# Fitting an antibody to the starch-binding domain of glucoamylase

The surface this antibody Fv covered was a stretch of β-sheet rich in serine and threonine, together with the loops beside it, on the CBM20 domain of Aspergillus oryzae glucoamylase. All structures and binding effects described here were computed, not measured.

Target: CQVPTTVSVTFAVKATTVYGESIKIVGSISQLGSWNPSSATALNADSYTTDNPLWTGTINLPAGQSFEYKFIRVQNGAVTWESDPNRKYTVPSTCGVKSAVQSDVWR

Starting antibody: VH: QVQLVQSGAEVKKPGASVKVSCKASGYDFEVNKHNWVRQAPGQGLEWMGWIFAVLGLTNYAQKVQGRVTMTADTSTSTAYMDLRSLRSDDTAVYYCARTSEPVIPYDMGVWGQGTTVTVSS VL: DIVMTQTPLSLSVTPGQPASISCKSSQSPPFGFGYQSLYWYLQKPGQPPQLLIYKISNRFSGVPDRFSGSGSGTDFTLKISRVEAEDVGIYYCMQQNVRLRTFGQGTKVEIK

Co-folded model of the target and the binder:
Amino acid sequence: CQVPTTVSVTFAVKATTVYGESIKIVGSISQLGSWNPSSATALNADSYTTDNPLWTGTINLPAGQSFEYKFIRVQNGAVTWESDPNRKYTVPSTCGVKSAVQSDVWR
Amino acid sequence: QVQLVQSGAEVKKPGASVKVSCKASGYDFEVNKHNWVRQAPGQGLEWMGWIFAVLGLTNYAQKVQGRVTMTADTSTSTAYMDLRSLRSDDTAVYYCARTSEPVIPYDMGVWGQGTTVTVSS
Amino acid sequence: DIVMTQTPLSLSVTPGQPASISCKSSQSPPFGFGYQSLYWYLQKPGQPPQLLIYKISNRFSGVPDRFSGSGSGTDFTLKISRVEAEDVGIYYCMQQNVRLRTFGQGTKVEIK
Repeated sequence: CQVPTTVSVTFAVKATTVYGESIKIVGSISQLGSWNPSSATALNADSYTTDNPLWTGTINLPAGQSFEYKFIRVQNGAVTWESDPNRKYTVPSTCGVKSAVQSDVWR
Repeated sequence: QVQLVQSGAEVKKPGASVKVSCKASGYDFEVNKHNWVRQAPGQGLEWMGWIFAVLGLTNYAQKVQGRVTMTADTSTSTAYMDLRSLRSDDTAVYYCARTSEPVIPYDMGVWGQGTTVTVSS
Repeated sequence: DIVMTQTPLSLSVTPGQPASISCKSSQSPPFGFGYQSLYWYLQKPGQPPQLLIYKISNRFSGVPDRFSGSGSGTDFTLKISRVEAEDVGIYYCMQQNVRLRTFGQGTKVEIK
């Protein structure tokens, strides 16, 4: 049984937004823009409902990778960061595990 | 190679149920959304809903809400659409279609071959 | 409910001539700025639909550059700069929003 070299990580954050706002994920690794909001990864609202205001995105990351991240809200070019502290995540490095979910709530 | 292969044609009587399968290959099934779209003879396309297996979420069109159940078997990479209480106006070709979850998602970029469901007494 | 209205419903074109199809949405998507959600599909005779244009103006892989999409707000347009015999079929626009996907009624394109 082999540990996959990459894992498809689905980030899912609950964040109530209004028309014109979007949610992105930004973090310490290059796949998350190296803390630069202009390079942040956009999440989509395809799963968003008023009762479950979910923003999602799937990113392929190296198994075992540790990093920090935050969500940002973008409106008319303006960036609002979620509150401190940075979130931490380690991508699974487990035999046969090729996907994972990280669930969060905007704070 | 990315593809979707659907189950064969069905003939049903009014009031029965039908379950159409859609087997995916060439991509990571559970982190993609799988849509169902139908087309009555000589008519346009009608979106029925999607399933997003990794999050356990479904979203159904209002017109079929209450009569449809979409499920997925991640071990076989197969999506299913179960339509109940069939009526003659449910006669259509049923397609499954993939929506990927990348940063800039393509919506329904890969389609199955279609499954003809005929409802007649 | 969002309604997508296509005009014309049928179009007969001399080969090599341009064609233009309009798609009008009854309302704007709620989360539209970072989430461009208008798509164009072609259904050739006897085939499943195929994606042509995603997110208003981006051509899908393998789609010839004679196809172009444009628009904003509620008004969207697909243009074919020079119609060829292989372009016959029914063209659908589709709006995707946070909850729904809605197709237009279709525009049949034929060669005259």

Numbering runs sequentially along each chain rather than following an antibody scheme. At the start, heavy-chain Val31, Val54 and Leu55 rested on the sheet, while heavy-chain Lys33 and light-chain Arg101 formed salt bridges with target Asp46. This design was the first running best.

## 1. Heavy-chain 33, light-chain 30 and 32

Arginine in place of heavy-chain Lys33, leucine in place of light-chain Pro30 and glutamate in place of light-chain Gly32 came out behind in the prediction. The arginine kept lysine's links to target Asp46 and Ser47 and added hydrogen bonds to Asn44 and Thr56. The leucine settled against target Tyr19, and the glutamate found no steady partner. These richer contacts did not explain the setback.

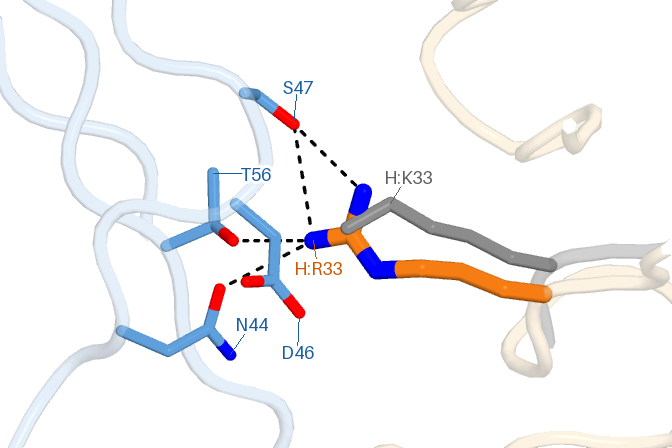
Arginine (orange) in place of heavy-chain Lys33 (gray), with target Asn44, Asp46, Ser47 and Thr56 (blue). Only one of the repeated predictions is pictured each time, with dashes for its possible hydrogen bonds; only those that persist from model to model count as bonds in the text.

## 2. Heavy-chain 102, light-chain 96

With asparagine in place of heavy-chain Pro102 and lysine in place of light-chain Gln96, predicted binding was unchanged. The asparagine only grazed target Thr58. The lysine lay against target Asp46 but gave up glutamine's hydrogen bond without forming a salt bridge.

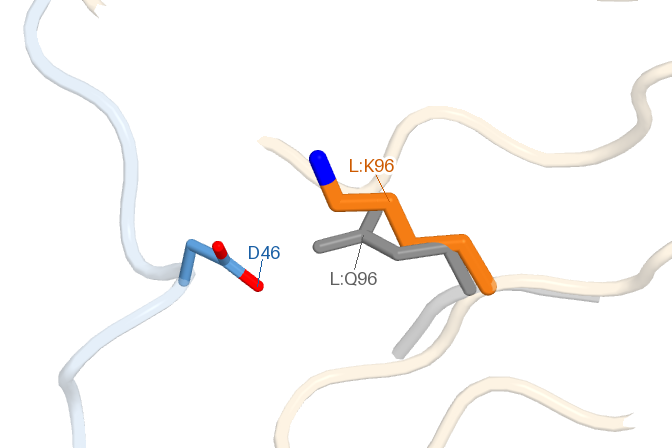
Lysine in place of light-chain Gln96, beside target Asp46.

## 3. Heavy-chain 33 and 101, light-chain 35

Asparagine in place of both heavy-chain Lys33 and Glu101, with tryptophan in place of light-chain Tyr35, was computed to be strongly unfavorable. Heavy-chain Asn33 lost lysine's hold on target Asp46 and Ser47, and heavy-chain Asn101 bonded to target Asn44 but no longer Thr56. The tryptophan's new packing against target Asn44 apparently could not offset those shorter, uncharged side chains.

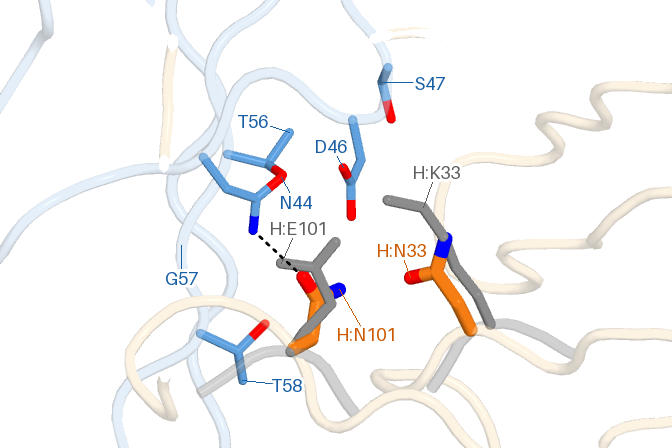
Asparagine in place of heavy-chain Lys33 and Glu101, near target Asn44, Asp46, Ser47 and Thr56.

## 4. Light-chain 33 and 96

Tyrosine in place of light-chain Phe33 and arginine in place of light-chain Gln96 improved predicted binding, making this variant the running best. Where phenylalanine had brushed target Gly20 and Glu21, tyrosine packed against Tyr48. The arginine turned a hydrogen bond with target Asp46 into a salt bridge. Either aromatic packing or charge pairing could have supplied the gain.

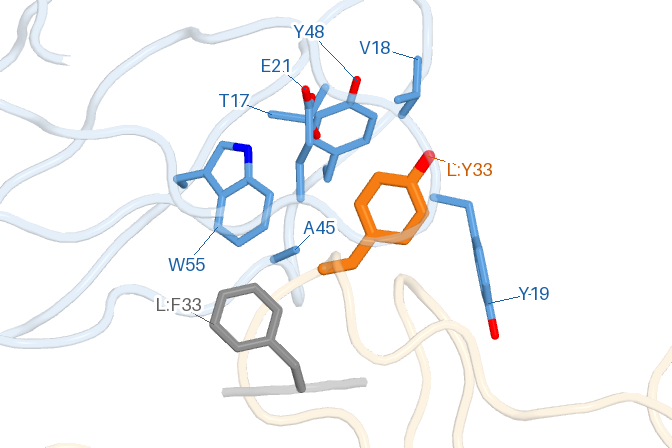
Tyrosine in place of light-chain Phe33, near target Tyr19, Glu21 and Tyr48, with the old binder laid onto the new pose.

## 5. Heavy-chain 54 and 102, light-chain 33

Isoleucine in place of heavy-chain Val54, asparagine in place of heavy-chain Pro102 and glutamate in place of light-chain Tyr33 came out ahead in the prediction, and all were carried into the running best. The larger isoleucine kept valine's contact with target Thr10 and also reached hydrophobic Val101. The glutamate traded packing against target Tyr48 for a salt bridge with Lys24. Both were plausible contributors, whereas the asparagine, like proline, merely skimmed target Thr58.

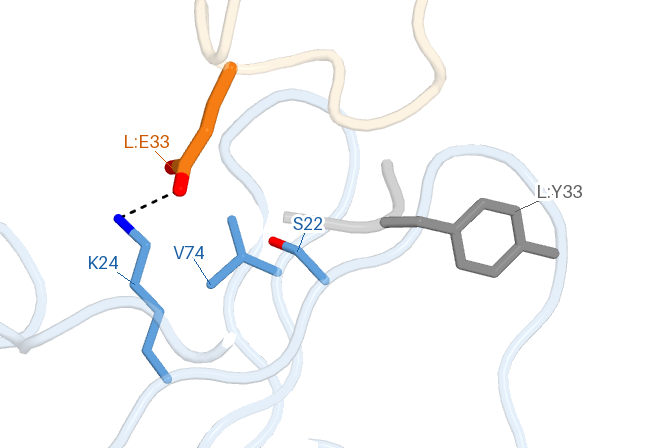
Glutamate in place of light-chain Tyr33, near target Ser22, Lys24 and Val74, with the old binder laid onto the new pose.

## 6. Heavy-chain 50 and 52

With tyrosine in place of heavy-chain Trp50 and serine in place of heavy-chain Phe52, predicted binding was sharply reduced. The tyrosine hydrogen-bonded to target Asp46 and Ser47, where tryptophan had packed, but the serine lost phenylalanine's light touch on the sheet. Heavy-chain Leu55 also came off target Thr10 and Val101, and the bridge to target Lys24 disappeared. The phenylalanine may have braced its own loop, though it was never edited alone.

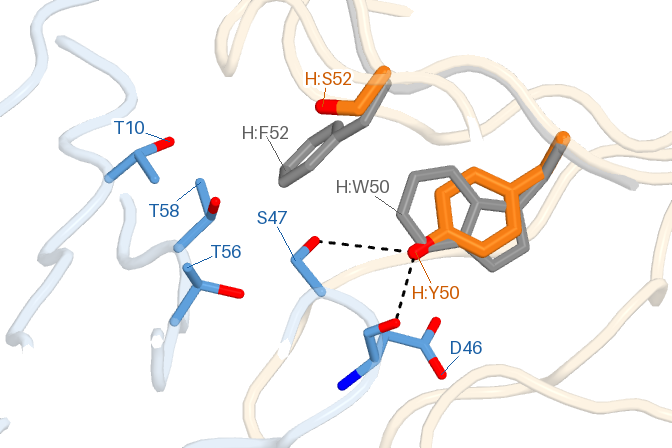
Tyrosine in place of heavy-chain Trp50 and serine in place of Phe52, near target Thr10, Asp46, Ser47 and Thr56.

## 7. Light-chain 30, 35 and 96

A variant with leucine in place of light-chain Pro30, isoleucine in place of Tyr35 and lysine in place of Arg96 was computed to be unfavorable. The leucine preserved packing against target Tyr19, the lysine preserved the bridge to Asp46, and the isoleucine, like tyrosine, had no steady contact. The cost may have been indirect, since light-chain Arg99 left target Tyr48 and Thr49.

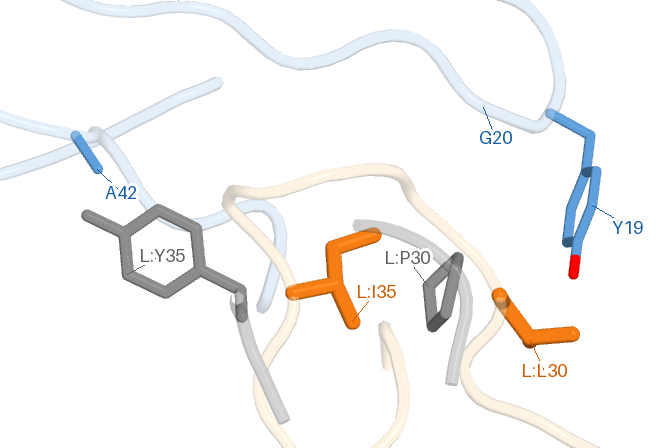
Leucine in place of light-chain Pro30 and isoleucine in place of Tyr35, with target Tyr19, Gly20 and Ala42.

## 8. Light-chain 35 and 98

Arginine in place of light-chain Tyr35 and proline in place of light-chain Val98 left predicted binding about the same. Neither position engaged the target firmly before or after. The light-chain salt bridges from Glu33 to target Lys24 and from Arg96 to target Asp46 lapsed, while the heavy chain gained contacts with target Ser8, Asp46 and Ser99, perhaps in compensation.

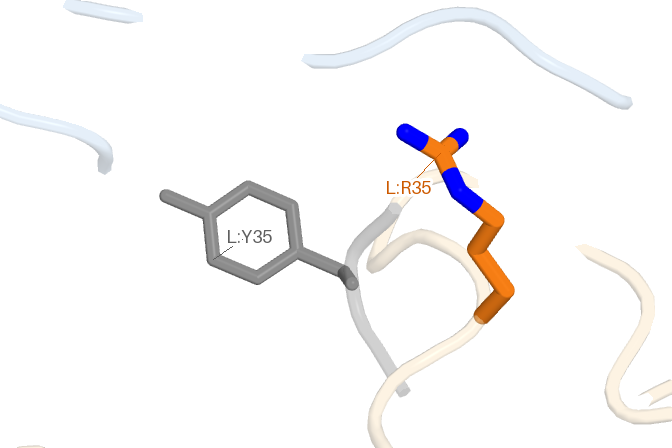
Arginine in place of light-chain Tyr35, with the old binder laid onto the new pose and no target residue close enough to draw.

## 9. Heavy-chain 33 and 99, light-chain 96

Arginine in place of heavy-chain Lys33, glutamine in place of heavy-chain Thr99 and lysine in place of light-chain Arg96 came out level in the prediction. Both exchanged basic residues still paired with target Asp46, and the glutamine gave it a hydrogen bond that threonine had not. Heavy-chain Trp50 and Leu55 each lost some packing, which may have cancelled the polar gains.

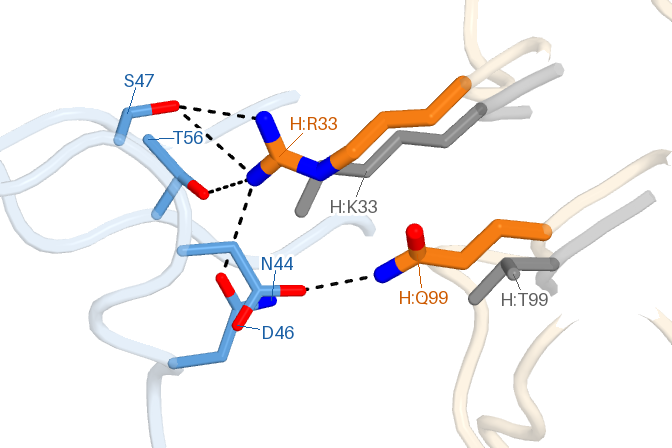
Arginine in place of heavy-chain Lys33 and glutamine in place of Thr99, with target Asn44, Asp46, Ser47 and Thr56.

## 10. Heavy-chain 50, light-chain 28

Lysine in place of heavy-chain Trp50, with leucine in place of light-chain Ser28, was computed to be neutral. The lysine replaced tryptophan's packing with a salt bridge to target Asp46 and a hydrogen bond to its backbone, suggesting that charge could stand in for bulk there. The leucine lost the backbone hydrogen bond that serine had made to target Tyr19.

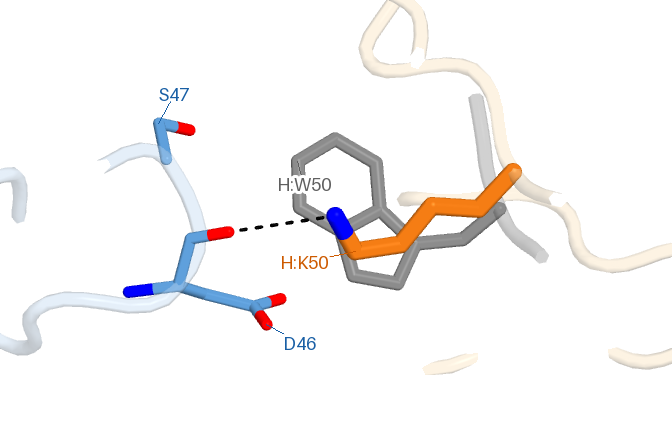
Lysine in place of heavy-chain Trp50, beside target Asp46 and Ser47.

## 11. Heavy-chain 33, light-chain 30 and 35

With arginine in place of heavy-chain Lys33, valine in place of light-chain Pro30 and leucine in place of light-chain Tyr35, predicted binding was essentially unchanged. The valine let go of target Tyr19, while the leucine picked up Asn44. The arginine again spread hydrogen bonds across target Asn44, Ser47 and Thr56, with no evident advantage over lysine.

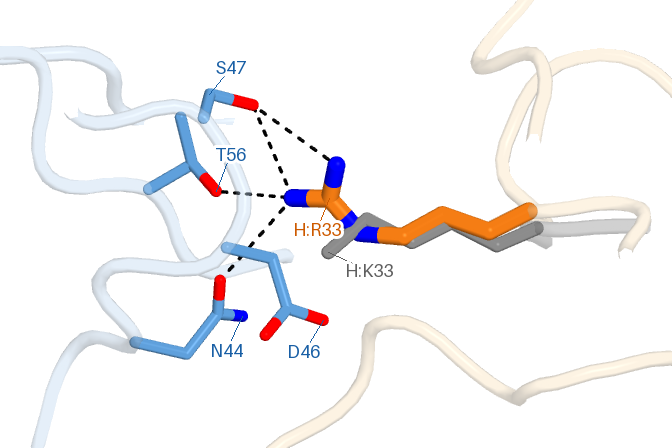
Arginine in place of heavy-chain Lys33, among target Asn44, Asp46, Ser47 and Thr56.

## 12. Heavy-chain 30 and 59, light-chain 29

Threonine in place of heavy-chain Glu30, tyrosine in place of heavy-chain Asn59 and glycine in place of light-chain Pro29 reduced predicted binding. The threonine retained the hydrogen bond to target Ser99, while the other edits removed only faint contacts with Asp46 and Tyr19. Glycine may have loosened its loop, since nearby light-chain Glu33 lost target Lys24, although that bridge had also broken in neutral variants.

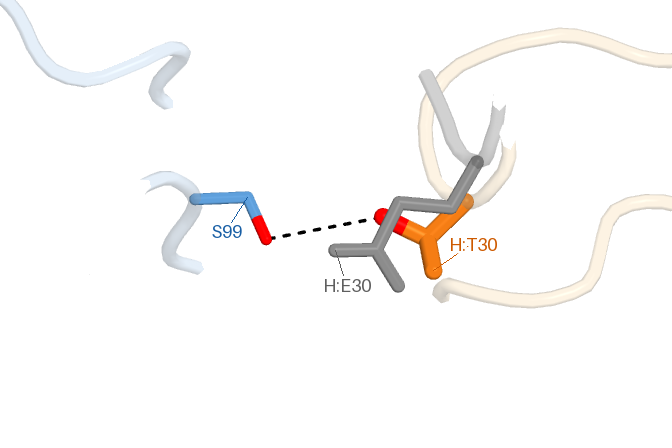
Threonine in place of heavy-chain Glu30, beside target Ser99.

## 13. Heavy-chain 107, light-chain 30 and 97

Leucine in place of heavy-chain Asp107, with glutamine in place of both light-chain Pro30 and Asn97, came out behind in the prediction. Light-chain Gln30 lay against target Tyr19 as proline had, and the other positions remained without steady contacts. Light-chain Arg99 slipped off target Tyr48, but neutral variants had shared that loss, so the cause stayed unclear.

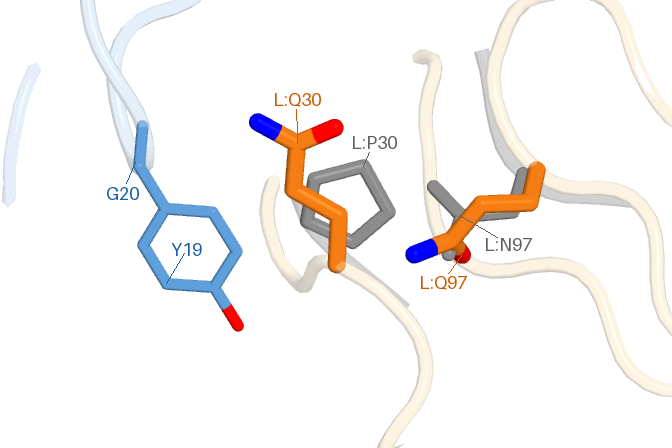
Glutamine in place of light-chain Pro30 and Asn97, with target Tyr19 and Gly20.

## 14. Heavy-chain 105, light-chain 30 and 32

Aspartate in place of heavy-chain Pro105, leucine in place of light-chain Pro30 and glutamate in place of light-chain Gly32 were computed to be slightly favorable, and this variant succeeded variant 5 as the running best. Where glycine had lacked a partner, the glutamate hydrogen-bonded to the backbone of target Asn76 and Gly77. The leucine gave up target Tyr19, and the aspartate stayed clear of the target. Both light-chain edits had behaved differently in variant 1, so their effect probably depended on their surroundings.

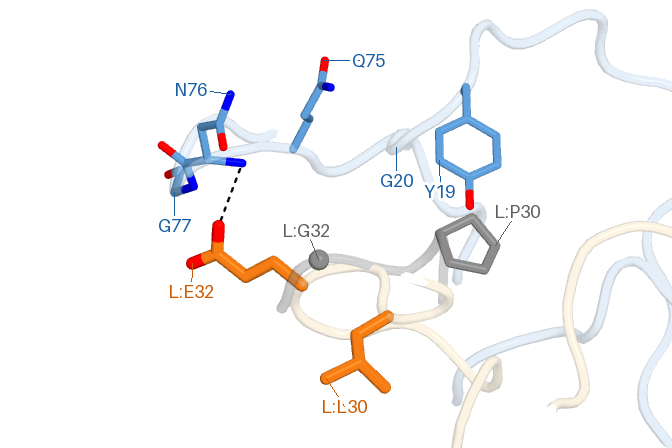
Glutamate in place of light-chain Gly32 and leucine in place of Pro30, with target Tyr19, Asn76 and Gly77.

## 15. Heavy-chain 101, light-chain 99

With tyrosine in place of both heavy-chain Glu101 and light-chain Arg99, predicted binding was greatly reduced. Heavy-chain Tyr101 removed a negative charge near target Asp46 and packed against Asn44, Thr56 and Gly57. Light-chain Tyr99, however, lost arginine's backbone hydrogen bond with target Ala45 and only grazed Tyr48. The pose shifted and heavy-chain Lys33 and Trp50 stopped packing against target Asp46, which likely outweighed the local gains.

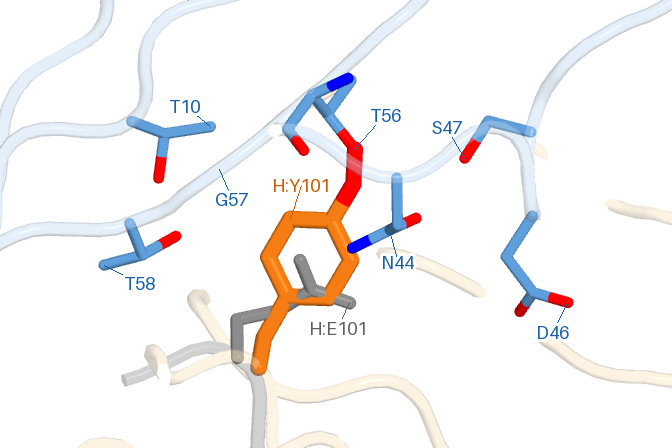
Tyrosine in place of heavy-chain Glu101, with target Asn44, Asp46, Thr56 and Gly57.

## 16. Heavy-chain 55 and 59, light-chain 34

Phenylalanine in place of heavy-chain Leu55, arginine in place of heavy-chain Asn59 and histidine in place of light-chain Gly34 came out far behind in the prediction. The phenylalanine added target Ala12 and Thr56 to leucine's contacts, the arginine bonded to the backbone of Ser47 instead of Asp46, and the histidine reached Asn44 and Ala45. The extra bulk may have disturbed the existing fit, as heavy-chain Val31, Lys33 and Trp50 all lost contacts.

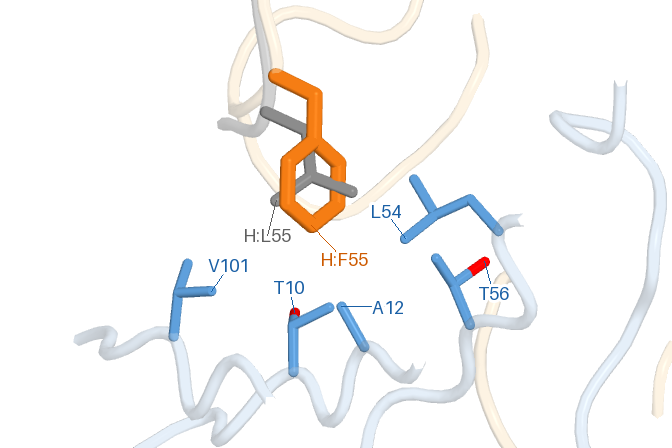
Phenylalanine in place of heavy-chain Leu55, with target Thr10, Ala12, Thr56 and Val101.

## 17. Heavy-chain 50 and 101, light-chain 99

Asparagine in place of heavy-chain Trp50, glutamine in place of heavy-chain Glu101 and phenylalanine in place of light-chain Arg99 were computed to be highly unfavorable. The amides made only glancing contact where their predecessors had held target Asp46 and Asn44, and the phenylalanine met Thr49 instead of Ala45 and Tyr48. The pose shifted again, and light-chain Glu32 lost target Asn76 and Gly77. The individual edits' effects could not be separated.

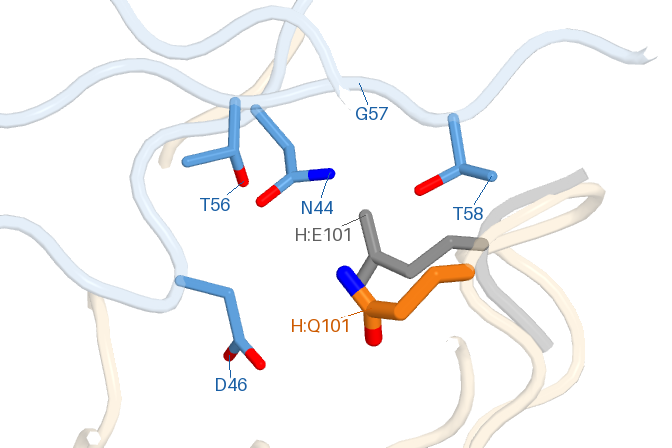
Glutamine in place of heavy-chain Glu101, with target Asn44, Asp46, Thr56 and Thr58.

## What this target wants from a binder

Variant 14 was the overall best, far ahead of the start in predicted binding. It carried heavy-chain Ile54, Asn102 and Asp105 with light-chain Leu30, Glu32, Glu33 and Arg96.

Final antibody: VH: QVQLVQSGAEVKKPGASVKVSCKASGYDFEVNKHNWVRQAPGQGLEWMGWIFAILGLTNYAQKVQGRVTMTADTSTSTAYMDLRSLRSDDTAVYYCARTSENVIDYDMGVWGQGTTVTVSS VL: DIVMTQTPLSLSVTPGQPASISCKSSQSPLFEEGYQSLYWYLQKPGQPPQLLIYKISNRFSGVPDRFSGSGSGTDFTLKISRVEAEDVGIYYCMQRNVRLRTFGQGTKVEIK

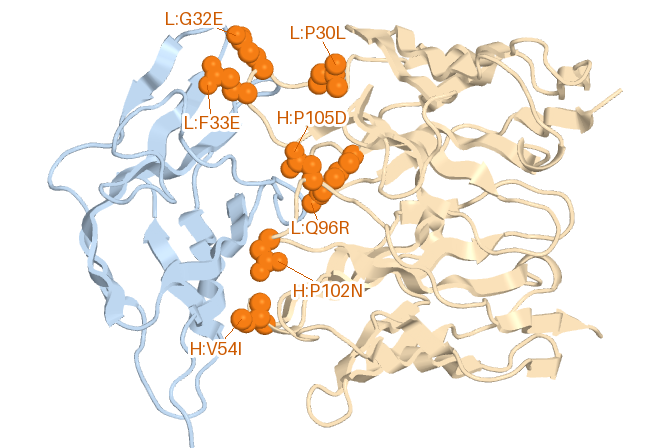
The final complex, with the target pale blue, the binder pale orange and side chains that differ from the start as orange spheres.

The predictions favored positive charge around target Asp46, supplied by heavy-chain Lys33 and light-chain Arg96 and Arg101, with tryptophan or lysine alongside at heavy-chain position 50. On the sheet they favored medium-sized aliphatic side chains, heavy-chain Ile54 and Leu55, over target Thr10 and Val101. At the rim, light-chain Glu33 and Glu32 suited target Lys24 and the backbone of Asn76 and Gly77.

The predictions argued against shortening and neutralizing heavy-chain Lys33, shrinking heavy-chain Phe52, adding bulk at several interface positions at once, or replacing heavy-chain Glu101 together with light-chain Arg99, though each warning came from combined edits. Extra contacts often failed to improve predicted binding when established ones were lost.